The target is a DUF2087 domain-containing protein from Micromonosporaceae.

Target sequence: MDLDQRRERILSAFLRDGRLTSIPARAAKRQVVLEHIVTVFEPGVKFPEKEVDAALRAFYEPDWVSLRRHLIDTGLMAREDGLYWRTGGYVEI

Starting minibinder sequence: SPEEDAEVFLEFYRMLLRLMRRYRELSAEEGADPGEKARVAEAVEALAPLLRRMEAESGDPEMREAVEEVERGLQ

Modelled complex:
Amino acid sequence: MDLDQRRERILSAFLRDGRLTSIPARAAKRQVVLEHIVTVFEPGVKFPEKEVDAALRAFYEPDWVSLRRHLIDTGLMAREDGLYWRTGGYVEI
Amino acid sequence: SPEEDAEVFLEFYRMLLRLMRRYRELSAEEGADPGEKARVAEAVEALAPLLRRMEAESGDPEMREAVEEVERGLQ
């Protein structure tokens, strides 16, 4: 099974109509979900916390704060002085 | 507040419109990077349901019109 098929299987198991049904407990599956979610944040843009929270709440209202923490902890986003931005794999934009 | 929610919606809506335009440009460009095209497509697929959910929670008719326009463009 190739990596794209595994990724789509994970996403279909945890997303319904674009909403997360639960936060995956296993880190490898959780990473796939977080990488999908982070794409809504444009690289090179700094977002106030209220905008990040509004987006994450739309994905998973029961515990969007955990999503935000995972995005920081995995290095997919960084924060400073109340602003959030994408980090990780980008060399230029 | 409703004004703040509208401003957040508009931020993501403008971003989605730019990505849809970029996707069309990449689709028309010979030799376009398939990785960039795939990343743009994924961002569009994540953002469209996000906007629909923001509109549904607000009930704002201008947000509904914006979401319907996006959905027509995604066919």
């Amino acid at each position: 099974m190739d990596l794209d098929q595994r990724r789509e299987r994970i996403l279909s198991a945890f997303l319904r109509d674009g909403r997360l049904t639960s936060i995956p407990a296993r880190a490898a599956k959780r990473q796939v979900v977080l990488e999908h979610i982070v794409t809504v944040f444009e690289p090179g843009v700094k977002f106030p916390e209220k905008e990040v929270d509004a987006a994450l709440r739309a994905f998973y209202e029961p515990d969007w704060v955990s999503l935000r923490r995972h995005l920081i902890d995995t290095g997919l986003m960084a924060r400073e002085d109340g602003l959030y931005w994408r980090t990780g794999g980008y060399v230029e934009i | 507040s409703p004004e703040e929610d509208a401003e957040v919606f508009l931020e993501f809506y403008r971003m989605l419109l730019r990505l849809m335009r970029r996707y069309r440009e990449l689709s028309a460009e010979e030799g376009a990077d398939p990785g960039e095209k795939a990343r743009v497509a994924e961002a569009v697929e994540a953002l469209a349901p996000l906007l629909r959910r923001m509109e549904a929670e607000s009930g704002d008719p201008e947000m509904r019109e914006a979401v319907e326009e996006v959905e027509r463009g995604l066919q």

All structures and outcomes here are computational predictions, and none has been tested by experiment.

The first step makes the replacement L47V in the binder, and the variant's predicted affinity for the target decreases. L47, on helix 2, rests against target V40. With valine, the model cannot place the binder confidently, so there are no new contacts to explain the drop. The starting sequence remains the working design.

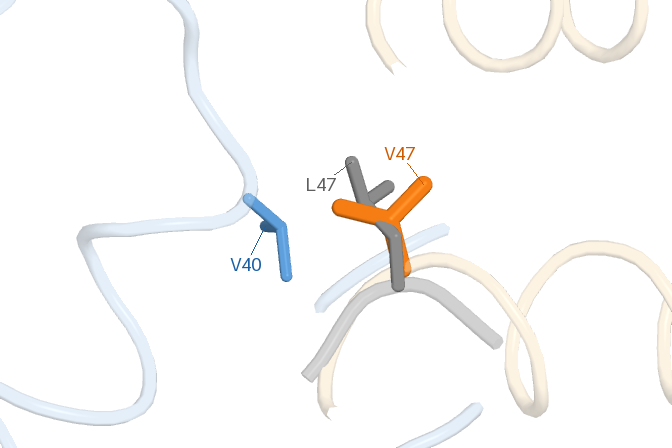
L47V beside target V40, with the old side chain in gray, the new one in orange and the target in blue. In every panel, a dashed line is a polar contact in that particular model; the description keeps to bonds found in a majority of the models.

E11H, on helix 1, likely favors complex formation by a wide margin. Binder E11 holds a negative charge close to target E51, whereas histidine hydrogen-bonds to E51 and lies against both it and target F47. Trading repulsion for a hydrogen bond probably drives the gain. Elsewhere, binder R39 meets target Y90, and binder R53 exchanges a hydrogen bond to the backbone of target D17 for a salt bridge with target E61. E11H joins the working design.

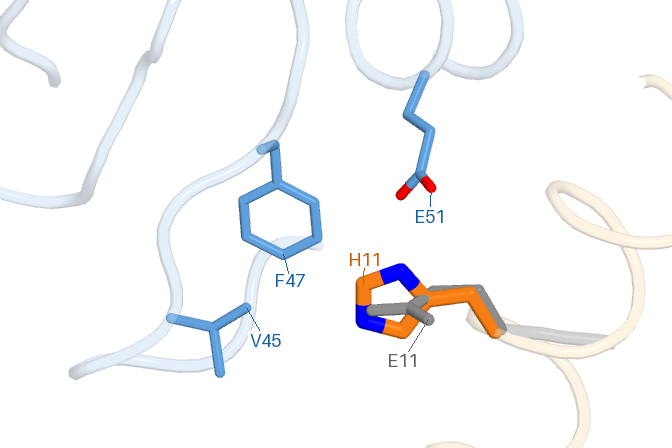
E11H with target V45, F47 and E51.

The L47A form of the binder is predicted to grip the target far less tightly. Alanine hardly reaches target V40, which leucine sits against, and binder R53 loses its salt bridge to target E61. Whether these losses cause the drop is uncertain. The replacement is set aside.

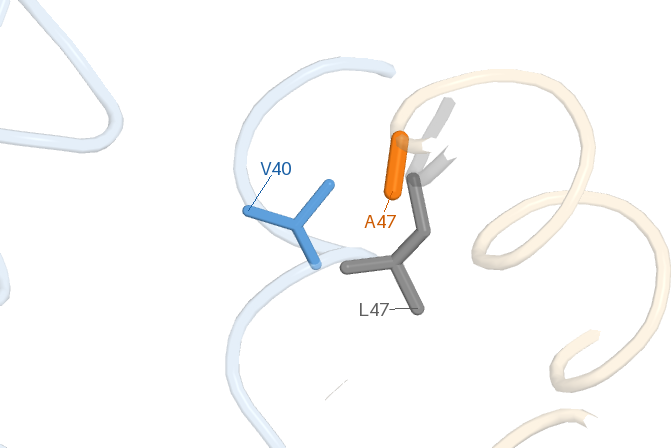
L47A next to target V40.

Following R39M on helix 2, computed binding is reduced. Arginine lies against target Y90, while methionine only grazes it. The flat, charged end of arginine may suit an aromatic ring better, and R39 stays.

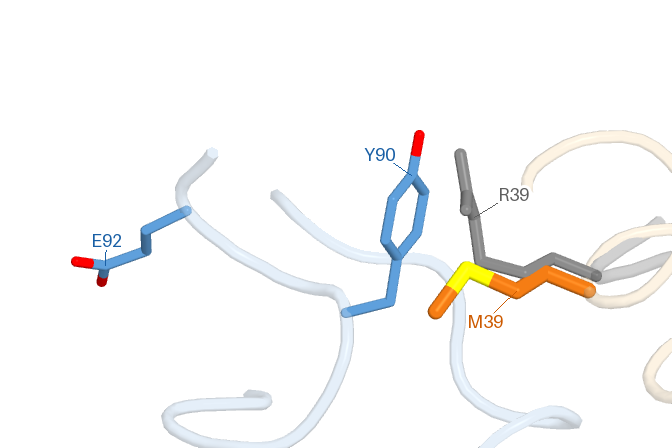
R39M with target Y90 and E92.

The next step models V8R on helix 1, and it appears to impair binding severely. Valine contacts target E51, but the arginine variant has no reliable placement. Although an opposite charge near E51 looks attractive, the long side chain may not fit here. V8 is retained.

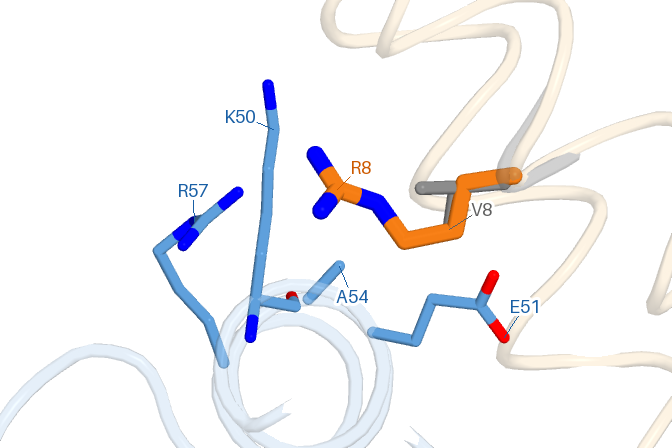
V8R laid onto the earlier design's pose, with target K50, E51, A54 and R57.

The A43N variant's predicted affinity falls sharply. On helix 2, alanine nestles against target T39, which asparagine scarcely touches. Binder F12 and M15 both lose target V40, and binder E42 loses its hydrogen bond to target H36. Some contacts form elsewhere, but the larger side chain seems to disturb how both helices sit. The working design keeps A43.

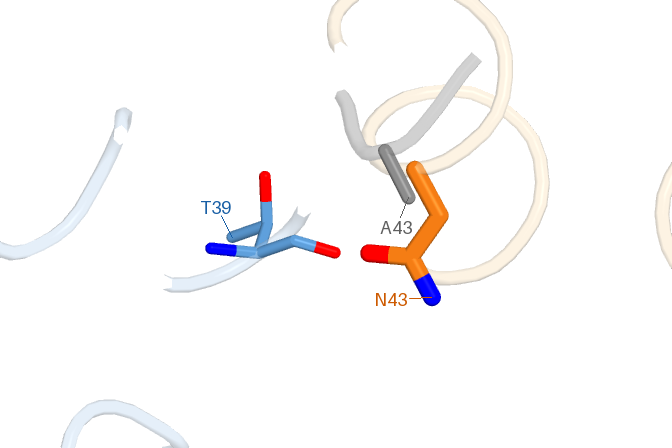
A43N beside target T39.

A46T, also on helix 2, likely disfavors complex formation strongly. Alanine sits against target H36, and with threonine the model finds no convincing arrangement of the complex. The space may be too tight for a branched side chain, so A46 stays.

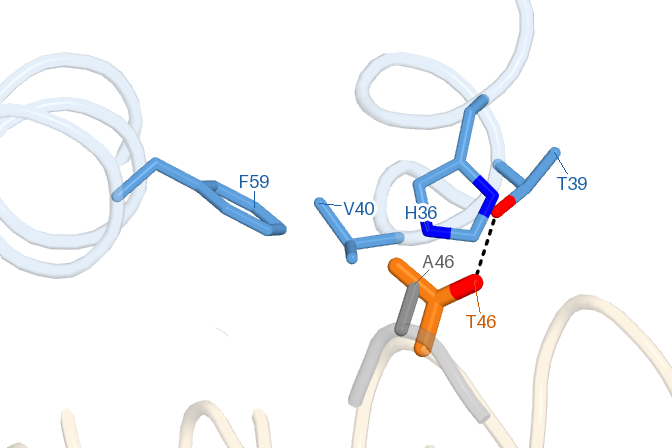
A46T among target H36, T39, V40 and F59.

The R18Y form is expected to hold the target much less tightly. R18, on helix 1, makes a salt bridge with target E42, and the tyrosine variant cannot be positioned with confidence. A neutral ring cannot supply that charge pairing, which plausibly explains the loss. R18 is kept.

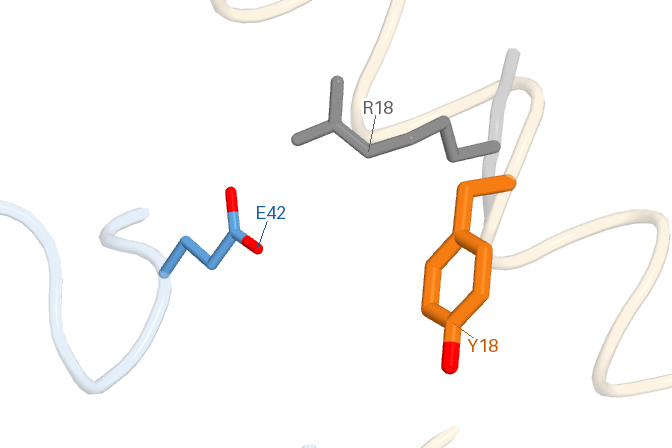
R18Y near target E42.

Following L47S, predicted binding is enhanced. Serine only brushes target V40, where leucine makes a full contact, and binder L50 loses touch with target F59. These contacts do not explain the gain, and size alone cannot either, since valine and alanine are also smaller than leucine and fare worse. L47S is carried forward.

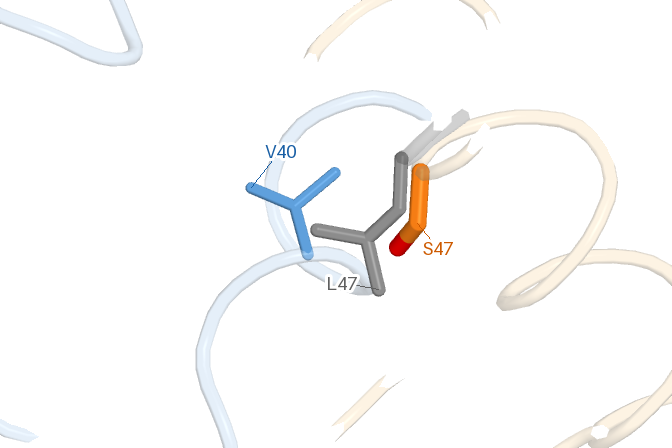
L47S alongside target V40.

Modeled next is R53N on helix 2, which appears to enhance binding. Arginine leans on target R19 and A58, bringing its positive charge close to that of R19. Neutral asparagine still contacts R19 and hydrogen-bonds to the target backbone at G18 and A58, so relief of repulsion and a better polar fit probably both help. Binder L50 regains target F59, while binder M54 loses target A54. R53N enters the working design.

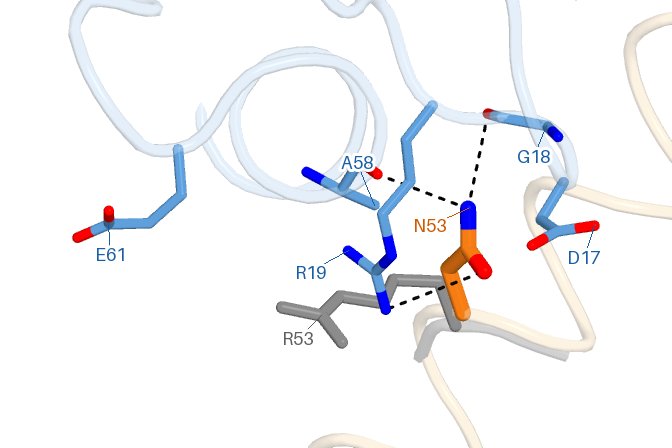
R53N with target D17, G18, R19, A58 and E61.

The A43Y variant's computed affinity decreases greatly. Tyrosine keeps alanine's contact with target T39 and extends to target V91 and I93, and binder L19 also reaches I93. However, binder E42 loses its salt bridge with target R7. As with asparagine, extra bulk here seems to cost a neighbor its polar interaction. A43 remains.

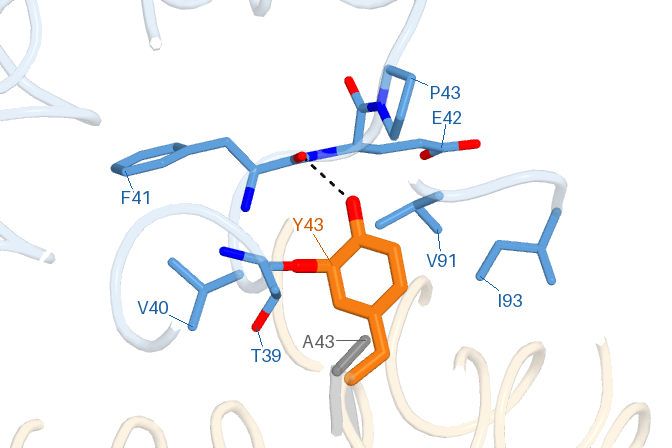
A43Y with target residues including T39, V91 and I93.

P49D, on helix 2, likely favors complex formation. Proline and aspartate both rest on target G18, so the local contact explains little. Proline fits poorly within a helix, and removing it may let this one settle. Binder E45 no longer lies near the like charge of target E8, binder M15 moves from target V40 to F47, and binder M54 from target A55 to A54. The working design takes P49D.

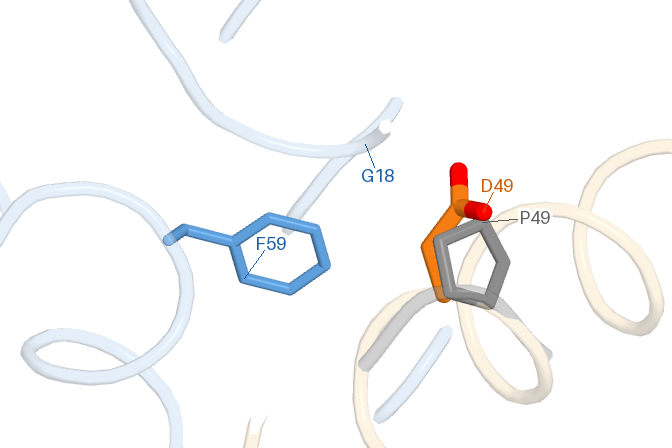
P49D with target G18 and F59.

The A46F form is predicted to grip the target far less tightly. Where alanine meets target H36, phenylalanine also reaches target L15, I37, V40 and F59. Yet binder E42 loses its hydrogen bond to H36, binder R39 leaves target Y90, and binder M15 changes partners. Together with A46T, this suggests that the position needs a small residue, however much surface a large one can touch. The replacement is dropped.

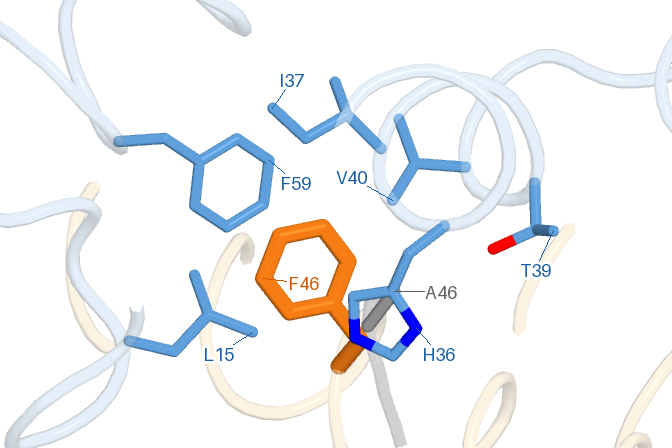
A46F among target L15, H36, I37, V40 and F59.

Following F12G on helix 1, modeled binding is greatly reduced. Phenylalanine fills a hydrophobic patch of target V40, F41, F47 and A55, whereas glycine makes no lasting contact. The binder shifts, losing the salt bridge from its E4 to target K50 and the hydrogen bond from its E42 to target H36. The ring probably anchors the interface, and glycine may also loosen the helix. F12 stays.

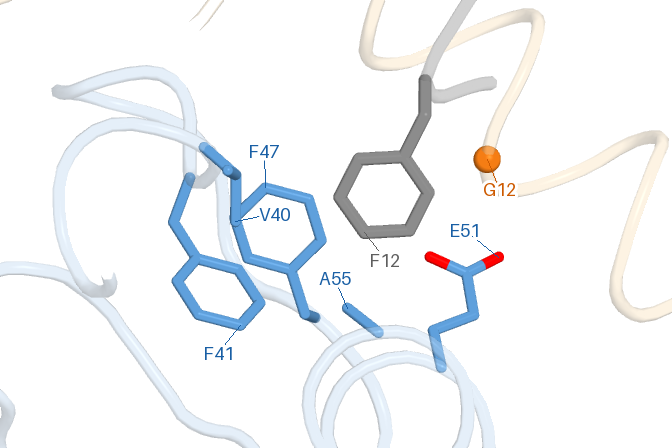
F12G with target V40, F41, F47, E51 and A55.

This step models V8I, and it appears to leave binding essentially unaffected. Isoleucine keeps valine's contact with target E51 and adds target A54. There seems to be room for a slightly larger aliphatic group but little benefit from it, so the working design keeps V8.

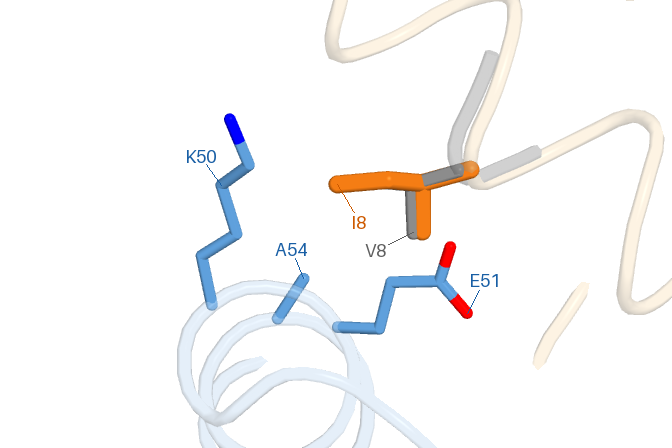
V8I beside target K50, E51 and A54.

The H11R variant's predicted affinity is roughly maintained. Like histidine, arginine lies against target F47 and E51. It pairs with E51 through a salt bridge and adds a hydrogen bond to the backbone of target K46. The cost of ordering a long, flexible side chain may offset these additions. H11 is retained.

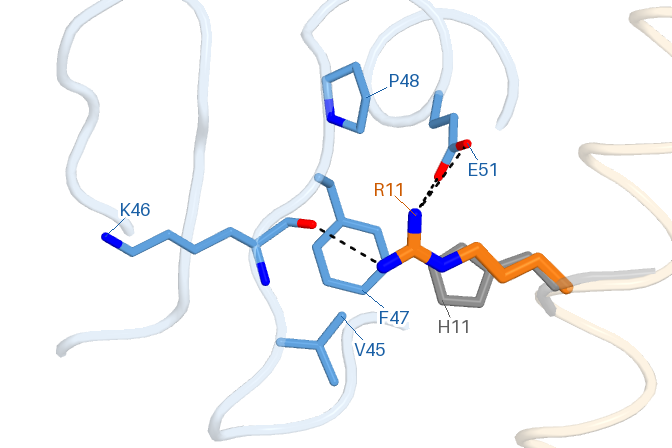
H11R with target K46, F47 and E51.

E57W, on helix 2, likely leaves complex formation about as it is. The binder's glutamate has no consistent partner, while tryptophan lies against target R57, and binder N53 gains a hydrogen bond to target R19. These contacts may be too exposed to add much, and the replacement is not adopted.

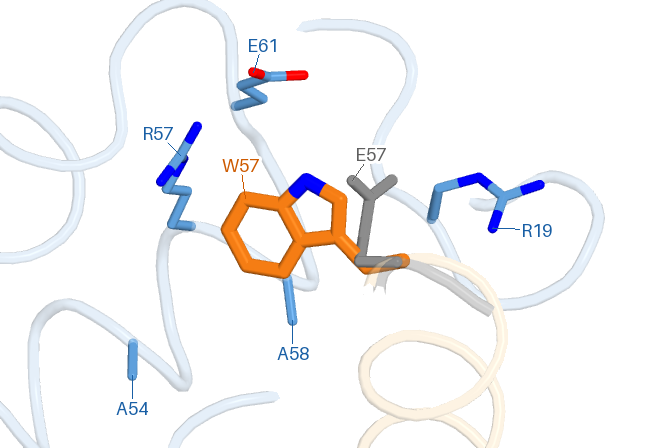
E57W with target R19, A54, R57, A58 and E61.

Following H11V, predicted binding is much reduced. Valine touches target E51 and A54 but lacks histidine's hydrogen bond to E51 and its contact with target F47. The binder shifts: its E7 takes over from its E4 in pairing with target K50, its V8 moves from target E51 to A54, and its F12 loses target F41. Avoiding a negative charge here is apparently not enough without a side chain that can bond to E51. H11 stays.

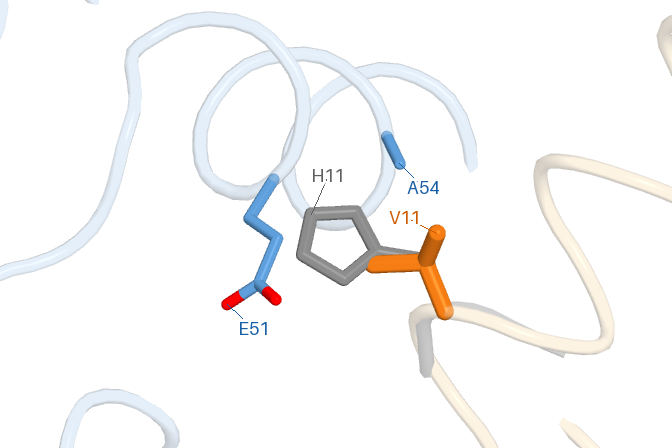
H11V with target E51 and A54, the old binder laid onto the new pose.

The best design overall carries E11H, L47S, P49D and R53N. It is predicted to bind far better than the start, with a confidently modeled interface.

Final sequence: SPEEDAEVFLHFYRMLLRLMRRYRELSAEEGADPGEKARVAEAVEASADLLRNMEAESGDPEMREAVEEVERGLQ

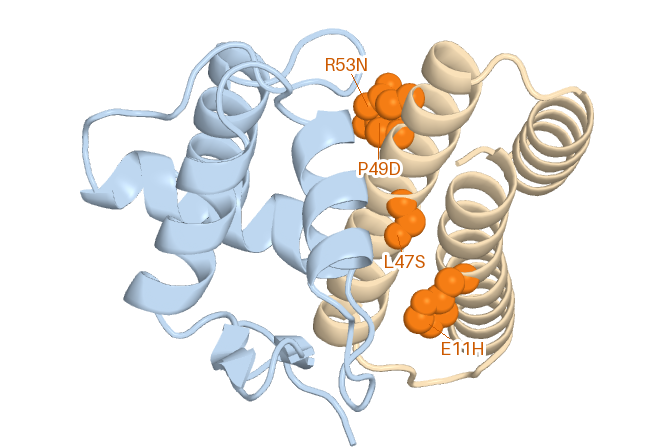
The whole final complex, with the target in pale blue, the binder in pale orange and the side chains that differ from the start as orange spheres.

On binder helix 1, the predictions favor a large hydrophobic residue at position 12, where phenylalanine covers target V40, F41, F47 and A55, with binder M15 alongside. Position 11 does best with a hydrogen-bond donor that reaches target E51 and F47, either histidine or arginine. Position 8 suits valine or isoleucine, and position 18 a positive charge facing target E42. Binder E4 adds a salt bridge to target K50.

On helix 2, they favor arginine at 39 against target Y90, alanine at 43 and 46 against target T39 and H36, aspartate over proline at 49, and neutral asparagine at 53 to bond with the target backbone. Serine is the best residue tried at 47, for reasons the contacts leave open. Binder E42 engages target R7 and H36, and binder L50 and M54 supply hydrophobic contact, though no step tests them directly.

The predictions argue against placing like charges beside target E51 or R19 and, in the binder, against arginine at 8, valine at 11, removing the ring at 12 or enlarging 43 or 46. They favor side chains that fit while preserving the surrounding salt bridges and hydrogen bonds over those that merely touch more of the target.